Fitting an antibody to the H15 domain of histone H1

How do you cover a surface where oily side chains lie right beside lysines? A binder has to shield the rings and leucines from water while leaving the charges solvated or paired. That is the problem at our site on the H15 domain of histone H1 from Euphorbia esula.

Here is the target: SHPSFFEMISDAISTLKERTGSSQYAINKFVEDKHKQLPSNFRKLLLFHLKKLVASGKLVKVKNSFKLPS

And here is the starting antibody Fv: VH: EVQLVQSGAEVKKPGASVKVSCKASGYEFTLDVFHWVRQAPGQGLEWIGGIVPLLDLTKYRQKFQGRVTMTADTSTSTVYMELSSLRSEDTAVYYCARPEWIFRGDGFRASNMVWGQGTLVTVSS VL: DVQVTQSPSSLSASVGDRVTITCRSSQSLYYFDFPPSYSWYLHKPGKAPQLLIYEKSKRASGVPDRFSGSGSGTDFTLTISSLQPEDFATYYCMQSNFLQATFGQGTKVEIK

In silico complex, binder last:
């Protein structure tokens, strides 16, 4: 198994530490590189979670990038 | 407030098809899961299937596999359920429903359910 | 398909009575890493179902304290500690995950 989507996304953003946030592509790549047992529809599920986490205030979207809230 | 408004009542003959619509308002349509549930007269609630518009992902109860198709139109914020090869036992009130989500711990939980008003489908010869 | 068995199918009770309804799911149904959720609904004719309990034991917003839920594994229970006149209705349990749901057969709670 693997950590939750929120944990994986948080880990990616925290580790990449990009000044303007992390792109969907960078987050996808980070998670795919670190975890080898992901479902074939992982990228779609990740997109769903990114959007839903932003809508719920658990992530902040800045243009095409994502940041953890302060 | 989020509302789900369904199409009006239908009367159909055995062997025909019916397509029920469910228009969503007041939120971002693609970030949800929509369920279809029916209740035949004198019977309990029966889940038919679900759809995630963003993912173009559907799942149907096995009993309906092959007879049901669920689709979504993001431009009109509408989900559809089409049931074919209708039989008299398909007479029921059909509901669309969507969860309201809350974030708890490290994930999303369904803390409520928003229901459409229901659509009566009558199948009679 | 998952089966959810609910009991009893009906019961007669008086205002003030304690009522317990039980459900058992044939299996835990995950969708990827989304865990199953266990919930209880109240349903009256002509109205949409009303969520009472989610995640086995959490009351939905606006639901009175007399409603409580509990469970272990795939077994889950609804308790109404002191029935009120508005509680005479049909109750359904449900197991769901991200995309799937299965209802129990229902329990009709009738006035004695």
């Amino acid at each position: 198994s693997h950590p939750s989507f929120f944990e994986m996304i948080s880990d990616a953003i925290s580790t990449l530490k990009e000044r303007t946030g992390s792109s969907q592509y960078a987050i996808n790549k980070f998670v795919e590189d670190k975890h080898k047992q992901l479902p074939s529809n992982f990228r779609k599920l990740l997109l769903f979670h990114l959007k839903k986490l932003v809508a719920s205030g658990k992530l902040v979207k800045v243009k095409n990038s994502f940041k953890l809230p302060s | 407030e989020v509302q789900l408004v369904q199409s009006g009542a239908e009367v159909k003959k055995p062997g025909a098809s019916v397509k029920v619509s469910c228009k969503a308002s007041g939120y971002e349509f693609t970030l949800d899961v929509f369920h279809w549930v029916r209740q035949a007269p004198g019977q309990g609630l029966e889940w038919i299937g679900g759809i995630v518009p963003l993912l173009d992902l559907t799942k149907y109860r096995q009993k309906f596999q092959g007879r049901v198709t669920m689709t979504a139109d993001t431009s009109t914020s509408t989900v559809y359920m089409e049931l074919s090869s209708l039989r008299s036992e398909d007479t029921a009130v059909y509901y669309c429903a969507r969860p309201e989500w809350i974030f708890r711990g490290d994930g999303f939980r369904a803390s409520n359910m928003v229901w459409g008003q229901g659509t009566l489908v009558t199948v009679s010869s | 398909d998952v089966q959810v068995t609910q009991s009893p199918s009906s019961l007669s009770a008086s205002v003030g009575d304690r009522v317990t309804i039980t459900c058992r799911s044939s299996q835990s149904l995950y969708y990827f890493d989304f865990p199953p959720s266990y919930s209880w609904y109240l349903h009256k004719p002509g109205k949409a179902p009303q969520l009472l309990i989610y995640e086995k034991s959490k009351r939905a917003s606006g639901v009175p304290d007399r409603f409580s839920g509990s469970g272990s594994g795939t077994d889950f229970t609804l308790t109404i500690s002191s029935l009120q006149p508005e509680d005479f209705a049909t109750y359904y349990c449900m197991q769901s995950n991200f995309l799937q749901a299965t209802f129990g057969q229902g329990t009709k709670v009738e006035i004695k």

Every structure and outcome that follows is a computer prediction, with nothing measured at the bench. Antibody residues carry HC or LC, for heavy or light chain, and residues without a prefix belong to the target. Numbering runs sequentially along each chain.

At the start, HC Val52, HC Leu54 and LC Phe98 gather around the target's Phe48. The third heavy-chain loop lays HC Phe103 and HC Phe108 against Leu53 and its neighbours, while LC Phe32 reaches Phe5, Pro39 and Leu45. Each design is made from the best one so far, which we call the baseline, and is compared with it.

1. We begin with HC L31W + HC L55Y + LC F98I. HC Leu31 rests on Lys51 and makes a backbone hydrogen bond to Lys52, HC Leu55 touches Lys44, and LC Phe98 touches Phe48. Predicted affinity falls steeply, and we keep the starting design. No reliable pose emerges. Two larger rings may crowd the interface, but we cannot assign the loss to any one mutation.

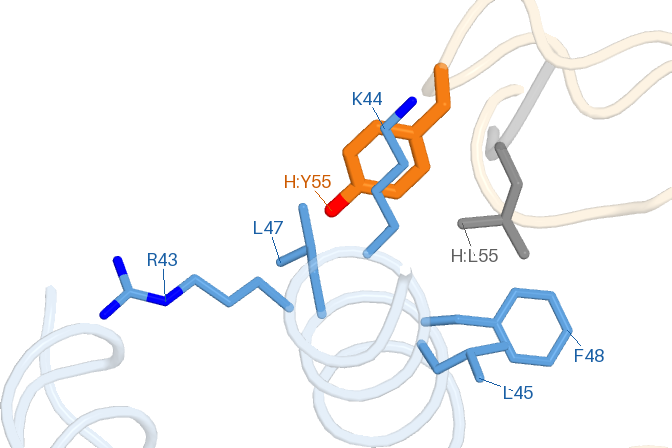
HC L55Y near Lys44, Leu45 and Phe48, with the old side chain gray, the new one orange and target residues blue, as in all the close-ups. In every panel, a dashed line is a polar contact in that particular model; the description keeps to bonds found in a majority of the models.

2. HC W101Y changes a tryptophan that lies against Lys52. This design ranks slightly better and becomes the baseline. Tyrosine meets the same lysine, which suggests that a single ring is enough here, although the contacts do not explain the small gain.

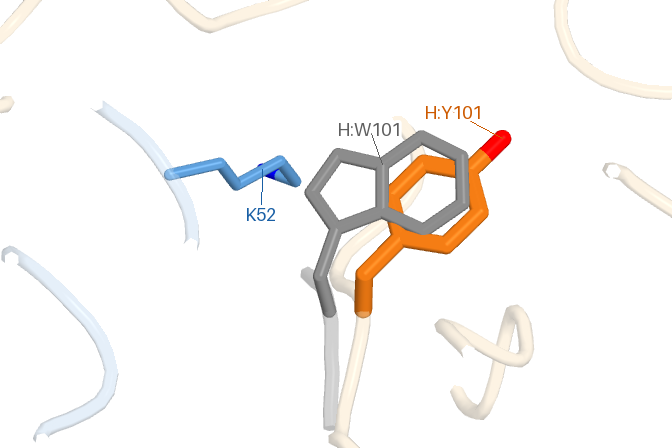
HC W101Y beside Lys52.

3. HC L55M replaces a leucine that now touches Lys44, Leu45 and Phe48. Predicted affinity rises, and we carry the mutation forward. Methionine keeps those partners and adds a backbone hydrogen bond to Lys44. Elsewhere, HC Leu54 reaches Leu47 and LC Tyr31 hydrogen-bonds to Asn41. In this setting, a flexible, unbranched side chain may help the loop settle against the helix.

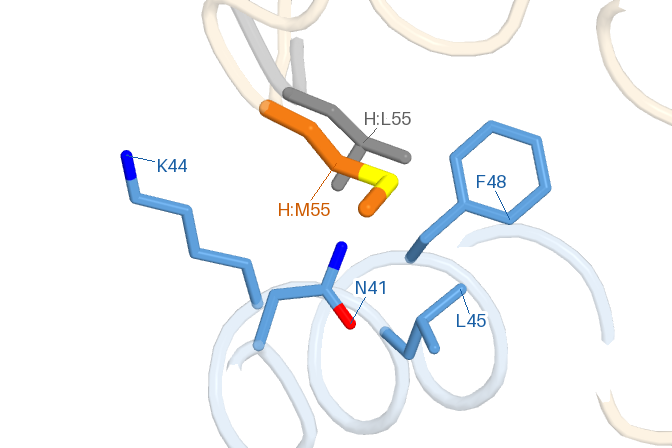
HC L55M with Asn41, Lys44, Leu45 and Phe48.

4. In the first light-chain loop, LC F32M replaces a ring that contacts Pro39, Asn41 and Leu45. Predicted affinity is about the same, so the baseline stands. Methionine holds Asn41 and Leu45 but lets go of Pro39, while hydrogen bonds elsewhere both form and break. These changes may roughly cancel.

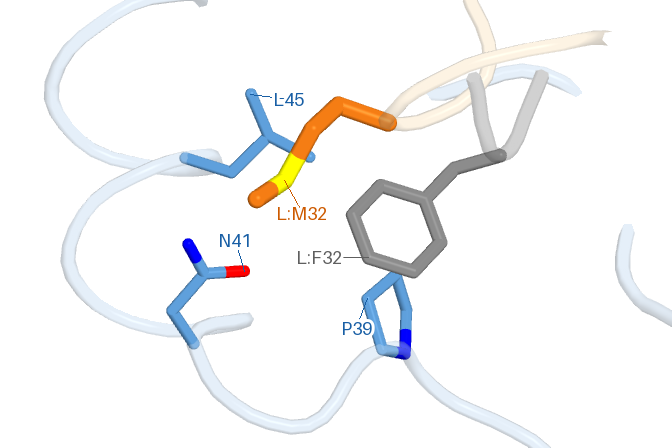
LC F32M with Pro39, Asn41 and Leu45.

5. HC E100D + HC F108W alters the third heavy-chain loop. The glutamate has no lasting target contact, while the phenylalanine covers Lys52, Leu53 and Ser56. Predicted affinity increases slightly, and both mutations stay. Tryptophan covers the same residues, and the aspartate remains off the target. LC Phe32 and LC Asp33 gain contacts near the target's N terminus, while HC Leu54 and HC Tyr101 lose some. A broader ring plausibly suits this patch, but the pair shares the credit.

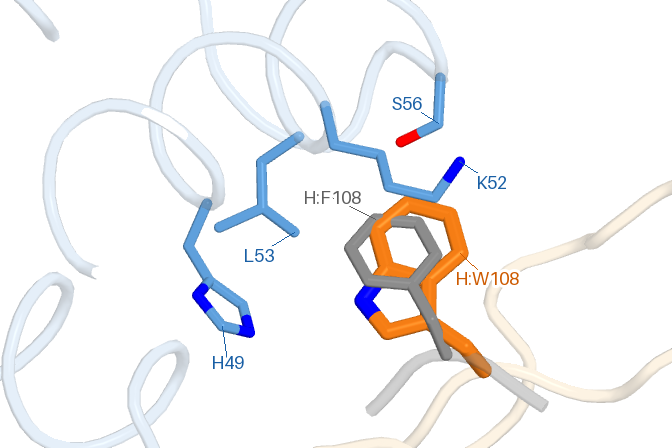
HC F108W with His49, Lys52, Leu53 and Ser56.

6. Now consider HC F103Y + LC F98E. HC Phe103 sits among Phe6, Leu53 and Lys58, and LC Phe98 leans on Phe48. The design is predicted to bind far worse and is set aside. There is no trustworthy pose to inspect. Putting a carboxylate against Phe48 could be costly, since it would have to shed water, but the tyrosine's hydroxyl may contribute too.

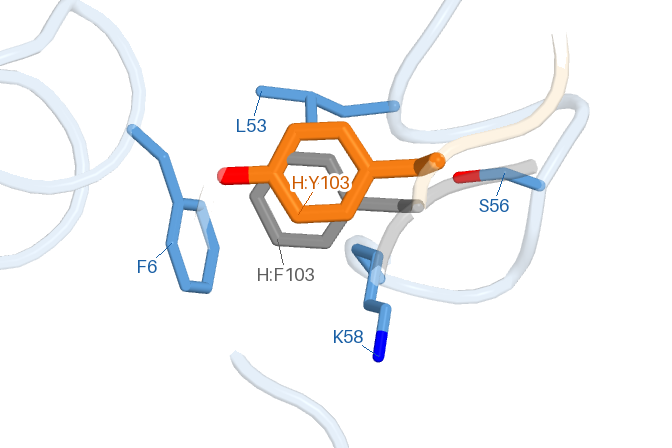
HC F103Y with Phe6, Leu53, Ser56 and Lys58.

7. The same tyrosine appears in HC V52M + HC F103Y + LC F34W. HC Val52 touches Phe48, HC Phe103 touches Phe6, Leu53 and Lys58, and LC Phe34 spans Phe48 and Lys52. This ranks worse, leaving the baseline in place. The tyrosine and methionine keep their predecessors' partners, and the tryptophan trades Lys52 for His49. However, HC Met55 and LC Phe98 both lose Phe48, so added bulk around that ring may displace its other neighbours.

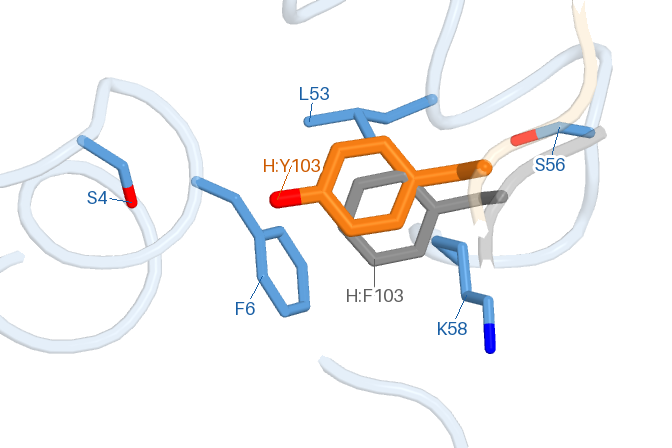
HC F103Y with Ser4, Phe6, Leu53 and Lys58.

8. Next comes HC L54A + HC M55L + HC I102T. HC Leu54 touches Phe48, HC Met55 touches Leu45 and Phe48 and makes a backbone hydrogen bond to Lys44, and HC Ile102 has no regular partner. The design is predicted to bind better and becomes the baseline. Alanine only grazes Lys44 and Phe48, the restored leucine lies against Lys44, Leu45 and Phe48, and threonine stays clear. HC Leu31 now reaches Phe48 as well. Since methionine ranked above leucine earlier, the preference at HC position 55 may depend on its neighbour, or the other mutations may outweigh the reversal.

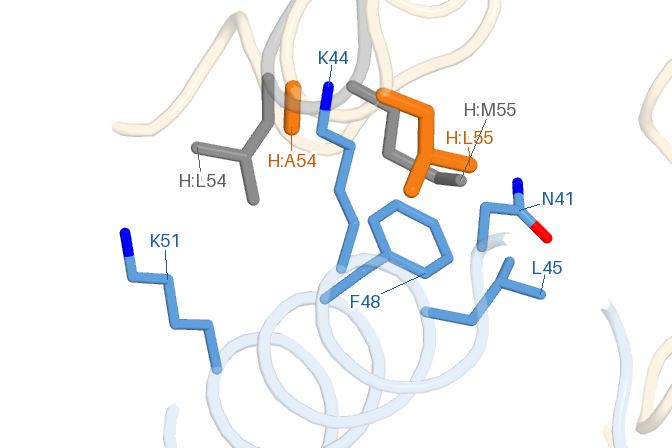
HC L54A + HC M55L near Lys44, Leu45, Phe48 and Lys51.

9. HC V52I + HC F103K + LC F32W reaches across the site. HC Val52 meets Phe48; HC Phe103 meets Phe6, Leu53 and Lys58; and LC Phe32 meets His2, Phe5, Pro39 and Leu45. Predicted affinity decreases sharply, and none of these is kept. The antibody's placement becomes uncertain. A lysine in an oily patch beside Lys58 is a reasonable suspect, though this design does not isolate it.

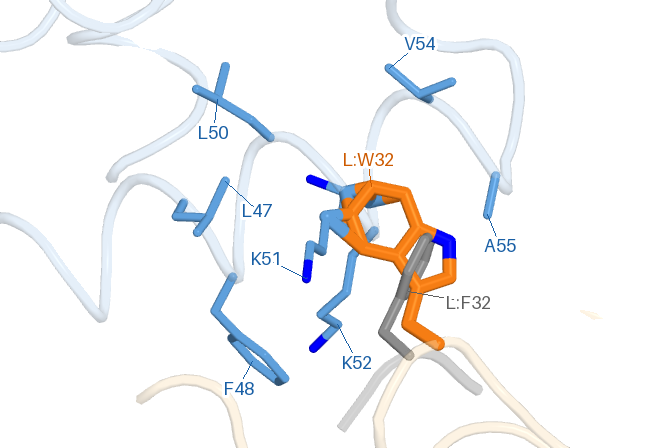
LC F32W, with the old binder laid onto the new pose, near Phe48, Lys51, Lys52 and Ala55.

10. HC F103W changes only the ring that sits among Phe6, Leu53 and Lys58. It ranks slightly worse, so phenylalanine stays. Tryptophan reaches the same residues, but the backbone hydrogen bond between HC Leu31 and Lys52 disappears. The larger ring seems to fit at the price of a small shift elsewhere.

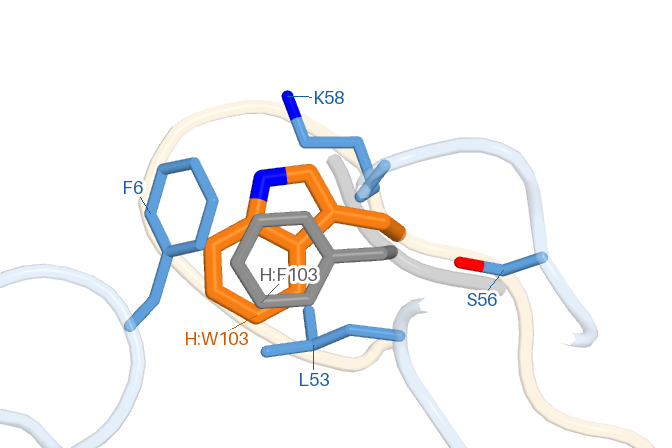
HC F103W with Phe6, Leu53, Ser56 and Lys58.

11. HC F103L offers those same partners a smaller, branched side chain. Predicted affinity falls, and the baseline holds. Leucine touches Phe6 and Lys58 but misses Leu53, and the HC Leu31 hydrogen bond is lost again. Being hydrophobic appears insufficient here: the position probably needs a ring's reach, with phenylalanine a closer fit than tryptophan.

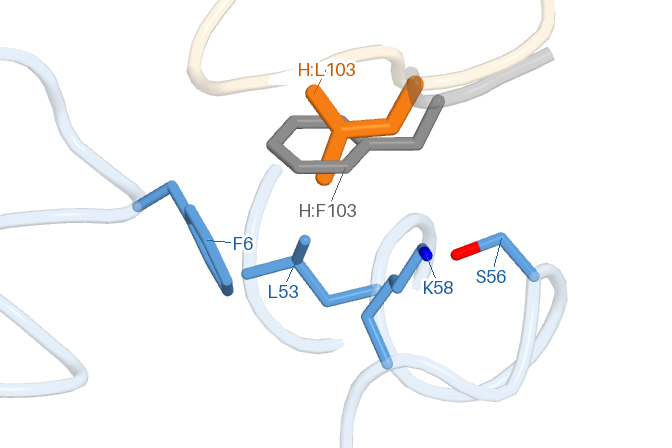
HC F103L with Phe6, Leu53, Ser56 and Lys58.

12. In HC D106T + LC P36S, the original aspartate lies near the similarly charged Glu7, and the proline makes no persistent target contact. The pair is predicted to bind worse and is dropped. Threonine removes the charge pairing and touches Phe6, serine stays off the target, and LC Phe34 loses Phe48. Perhaps the proline braces its loop, or the aspartate has a value that its contacts do not reveal.

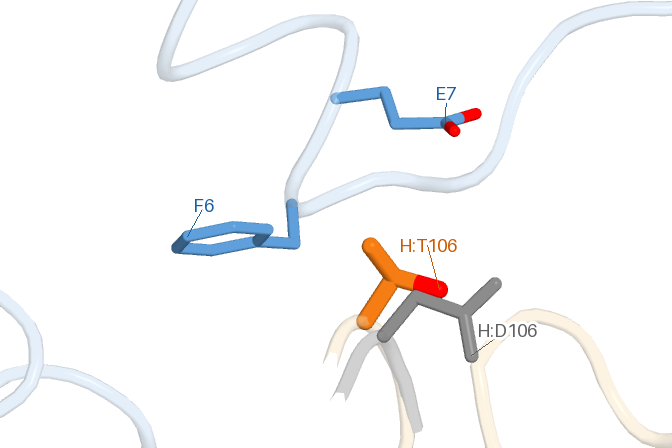
HC D106T with Phe6 and Glu7.

13. HC F103V + HC W108N changes both rings that meet Leu53, the first also touching Phe6 and Lys58, the second Lys52 and Ser56. The design ranks far worse, and we keep the baseline. No dependable pose remains. Two short side chains, one of them polar, probably cannot cover the surface that the rings did.

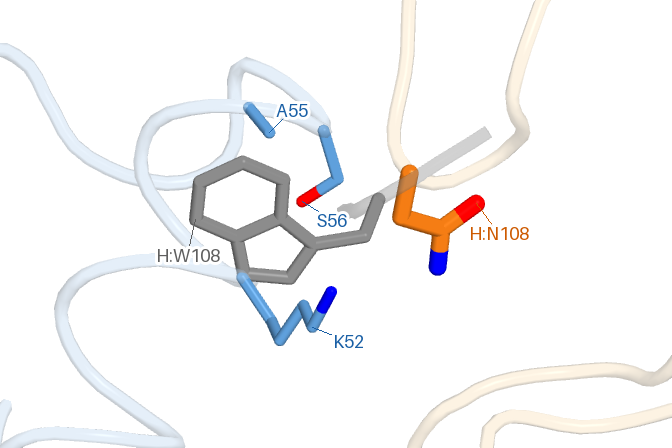
HC W108N, with the old binder laid onto the new pose, near Lys52, Ala55 and Ser56.

14. HC R109L replaces an arginine in the same loop that has no stable contact with the target. Predicted affinity hardly moves, and arginine stays. Leucine finds no partner either. HC Asp106 is no longer close to Glu7, with no evident benefit, so that repulsion may be minor.

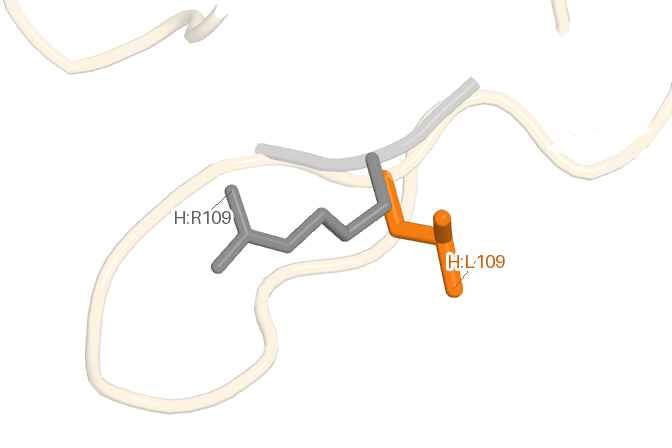
HC R109L, with no target residue close enough to draw.

15. HC W108Q changes just the tryptophan lying across Lys52, Leu53 and Ser56. Predicted affinity falls a long way, so tryptophan remains. The complex has no well-defined pose. Glutamine can form hydrogen bonds but offers little nonpolar surface. Since both phenylalanine and tryptophan support the modelled interface, a broad aromatic face is likely what matters.

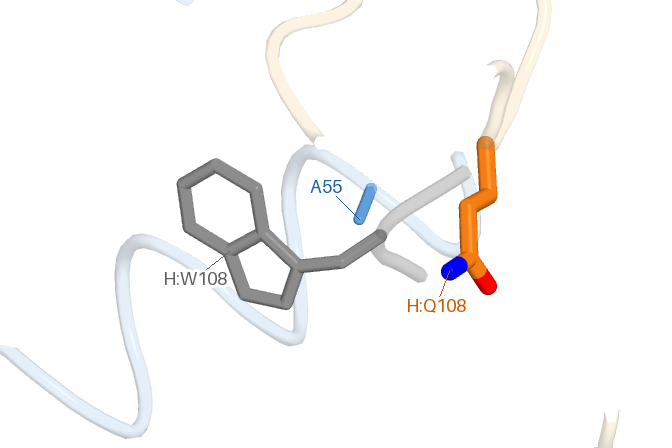
HC W108Q, with the old binder laid onto the new pose, near Ala55.

16. LC F98L replaces the ring in the third light-chain loop that leans on Phe48. The design ranks about level with the baseline, which we retain. Leucine still touches Phe48, and LC Tyr31 picks up Leu45. Nonpolar contact seems sufficient here without a ring, although isoleucine, seen only alongside other mutations, remains an open question.

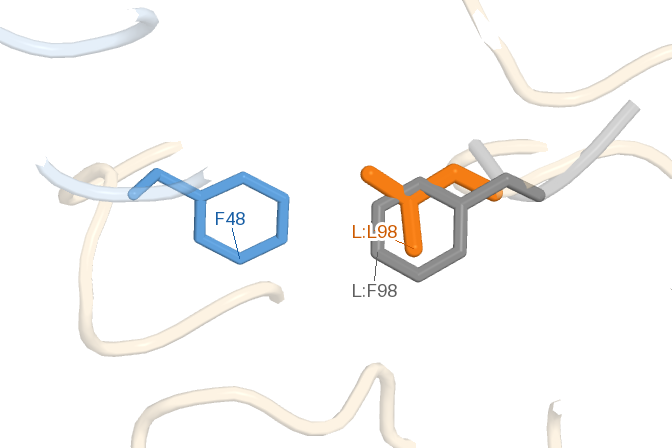
LC F98L beside Phe48.

17. HC V33S + HC F103L + HC S111G changes two residues without sustained target contacts, along with the ring among Phe6, Leu53 and Lys58. It is predicted to bind far worse and goes no further. Leucine again misses Leu53, HC Leu31 loses its hydrogen bond, and HC Leu55 loses Lys44, despite some new contacts elsewhere. The serine and glycine stay off the target, yet the loss exceeds that of HC F103L alone, so one or both may disturb the loops' shape.

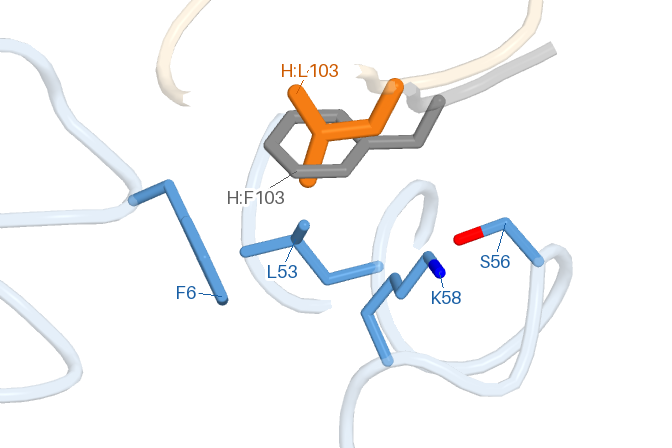
HC F103L near Phe6, Leu53, Ser56 and Lys58.

18. HC F34Y + HC P99Q + HC D106T combines two positions that do not regularly touch the target with the aspartate near Glu7. Predicted affinity decreases, and the baseline stands. Threonine again contacts Phe6, while tyrosine and glutamine find no target partner. The contacts do not explain the loss. Both designs containing HC D106T also remove a proline, so the threonine's own effect is unresolved.

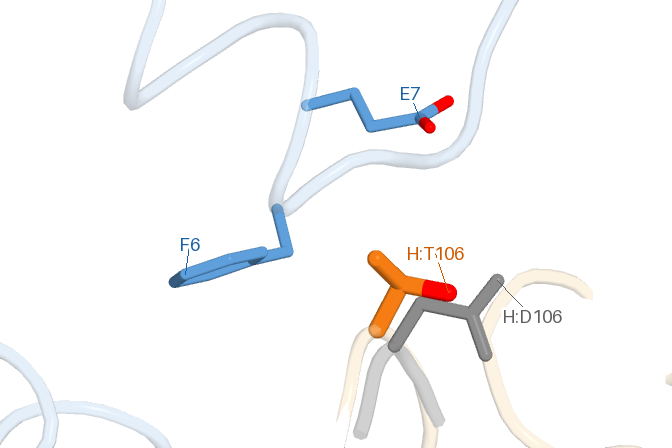
HC D106T near Phe6 and Glu7.

The best overall is design 8, which ranks far better than the start and has a confidently predicted interface. It carries HC L54A + HC E100D + HC W101Y + HC I102T + HC F108W, with HC position 55 back at leucine.

Here is its sequence: VH: EVQLVQSGAEVKKPGASVKVSCKASGYEFTLDVFHWVRQAPGQGLEWIGGIVPALDLTKYRQKFQGRVTMTADTSTSTVYMELSSLRSEDTAVYYCARPDYTFRGDGWRASNMVWGQGTLVTVSS VL: DVQVTQSPSSLSASVGDRVTITCRSSQSLYYFDFPPSYSWYLHKPGKAPQLLIYEKSKRASGVPDRFSGSGSGTDFTLTISSLQPEDFATYYCMQSNFLQATFGQGTKVEIK

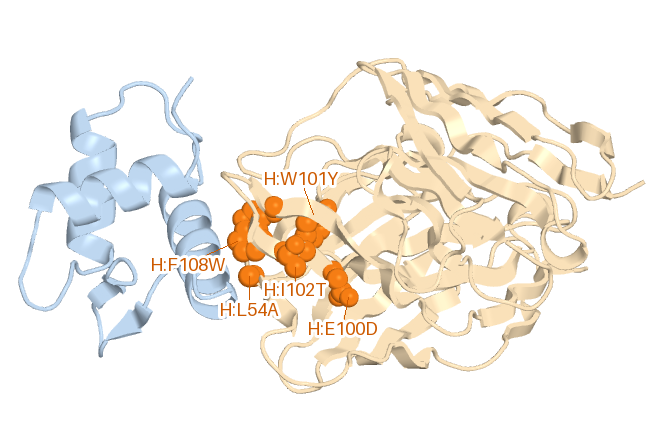
The whole final complex, with the target pale blue, the binder pale orange and the side chains that differ from the start as orange spheres.

So what does this target want? Most clearly, the predictions favor two aromatic side chains around Leu53. At HC position 103, phenylalanine spans Phe6, Leu53 and Lys58, with tryptophan slightly behind and leucine plainly so. At HC position 108, they favor tryptophan or phenylalanine across Lys52, Leu53 and Ser56.

Around Phe48, they favor a close-fitting nonpolar collar of HC Leu31, HC Val52, HC Leu55, LC Phe34 and LC Phe98. Leucine serves about equally at LC position 98, and HC position 54 can be as small as alanine. Toward Leu45, LC position 32 accepts phenylalanine or methionine. Polar contacts complete the modelled interface: HC Asp56 forms a salt bridge with Lys44, LC Asp33 hydrogen-bonds to the backbone of Phe5 and Phe6, and HC Leu31 makes its backbone hydrogen bond to Lys52. Neither aspartate is varied in these designs, so their importance is untested.

The predictions argue against small or polar replacements for the two rings at Leu53. More tentatively, because those mutations come in groups, they argue against extra bulk around Phe48, charges inside either oily patch, and changes to prolines or other residues that may support the loops.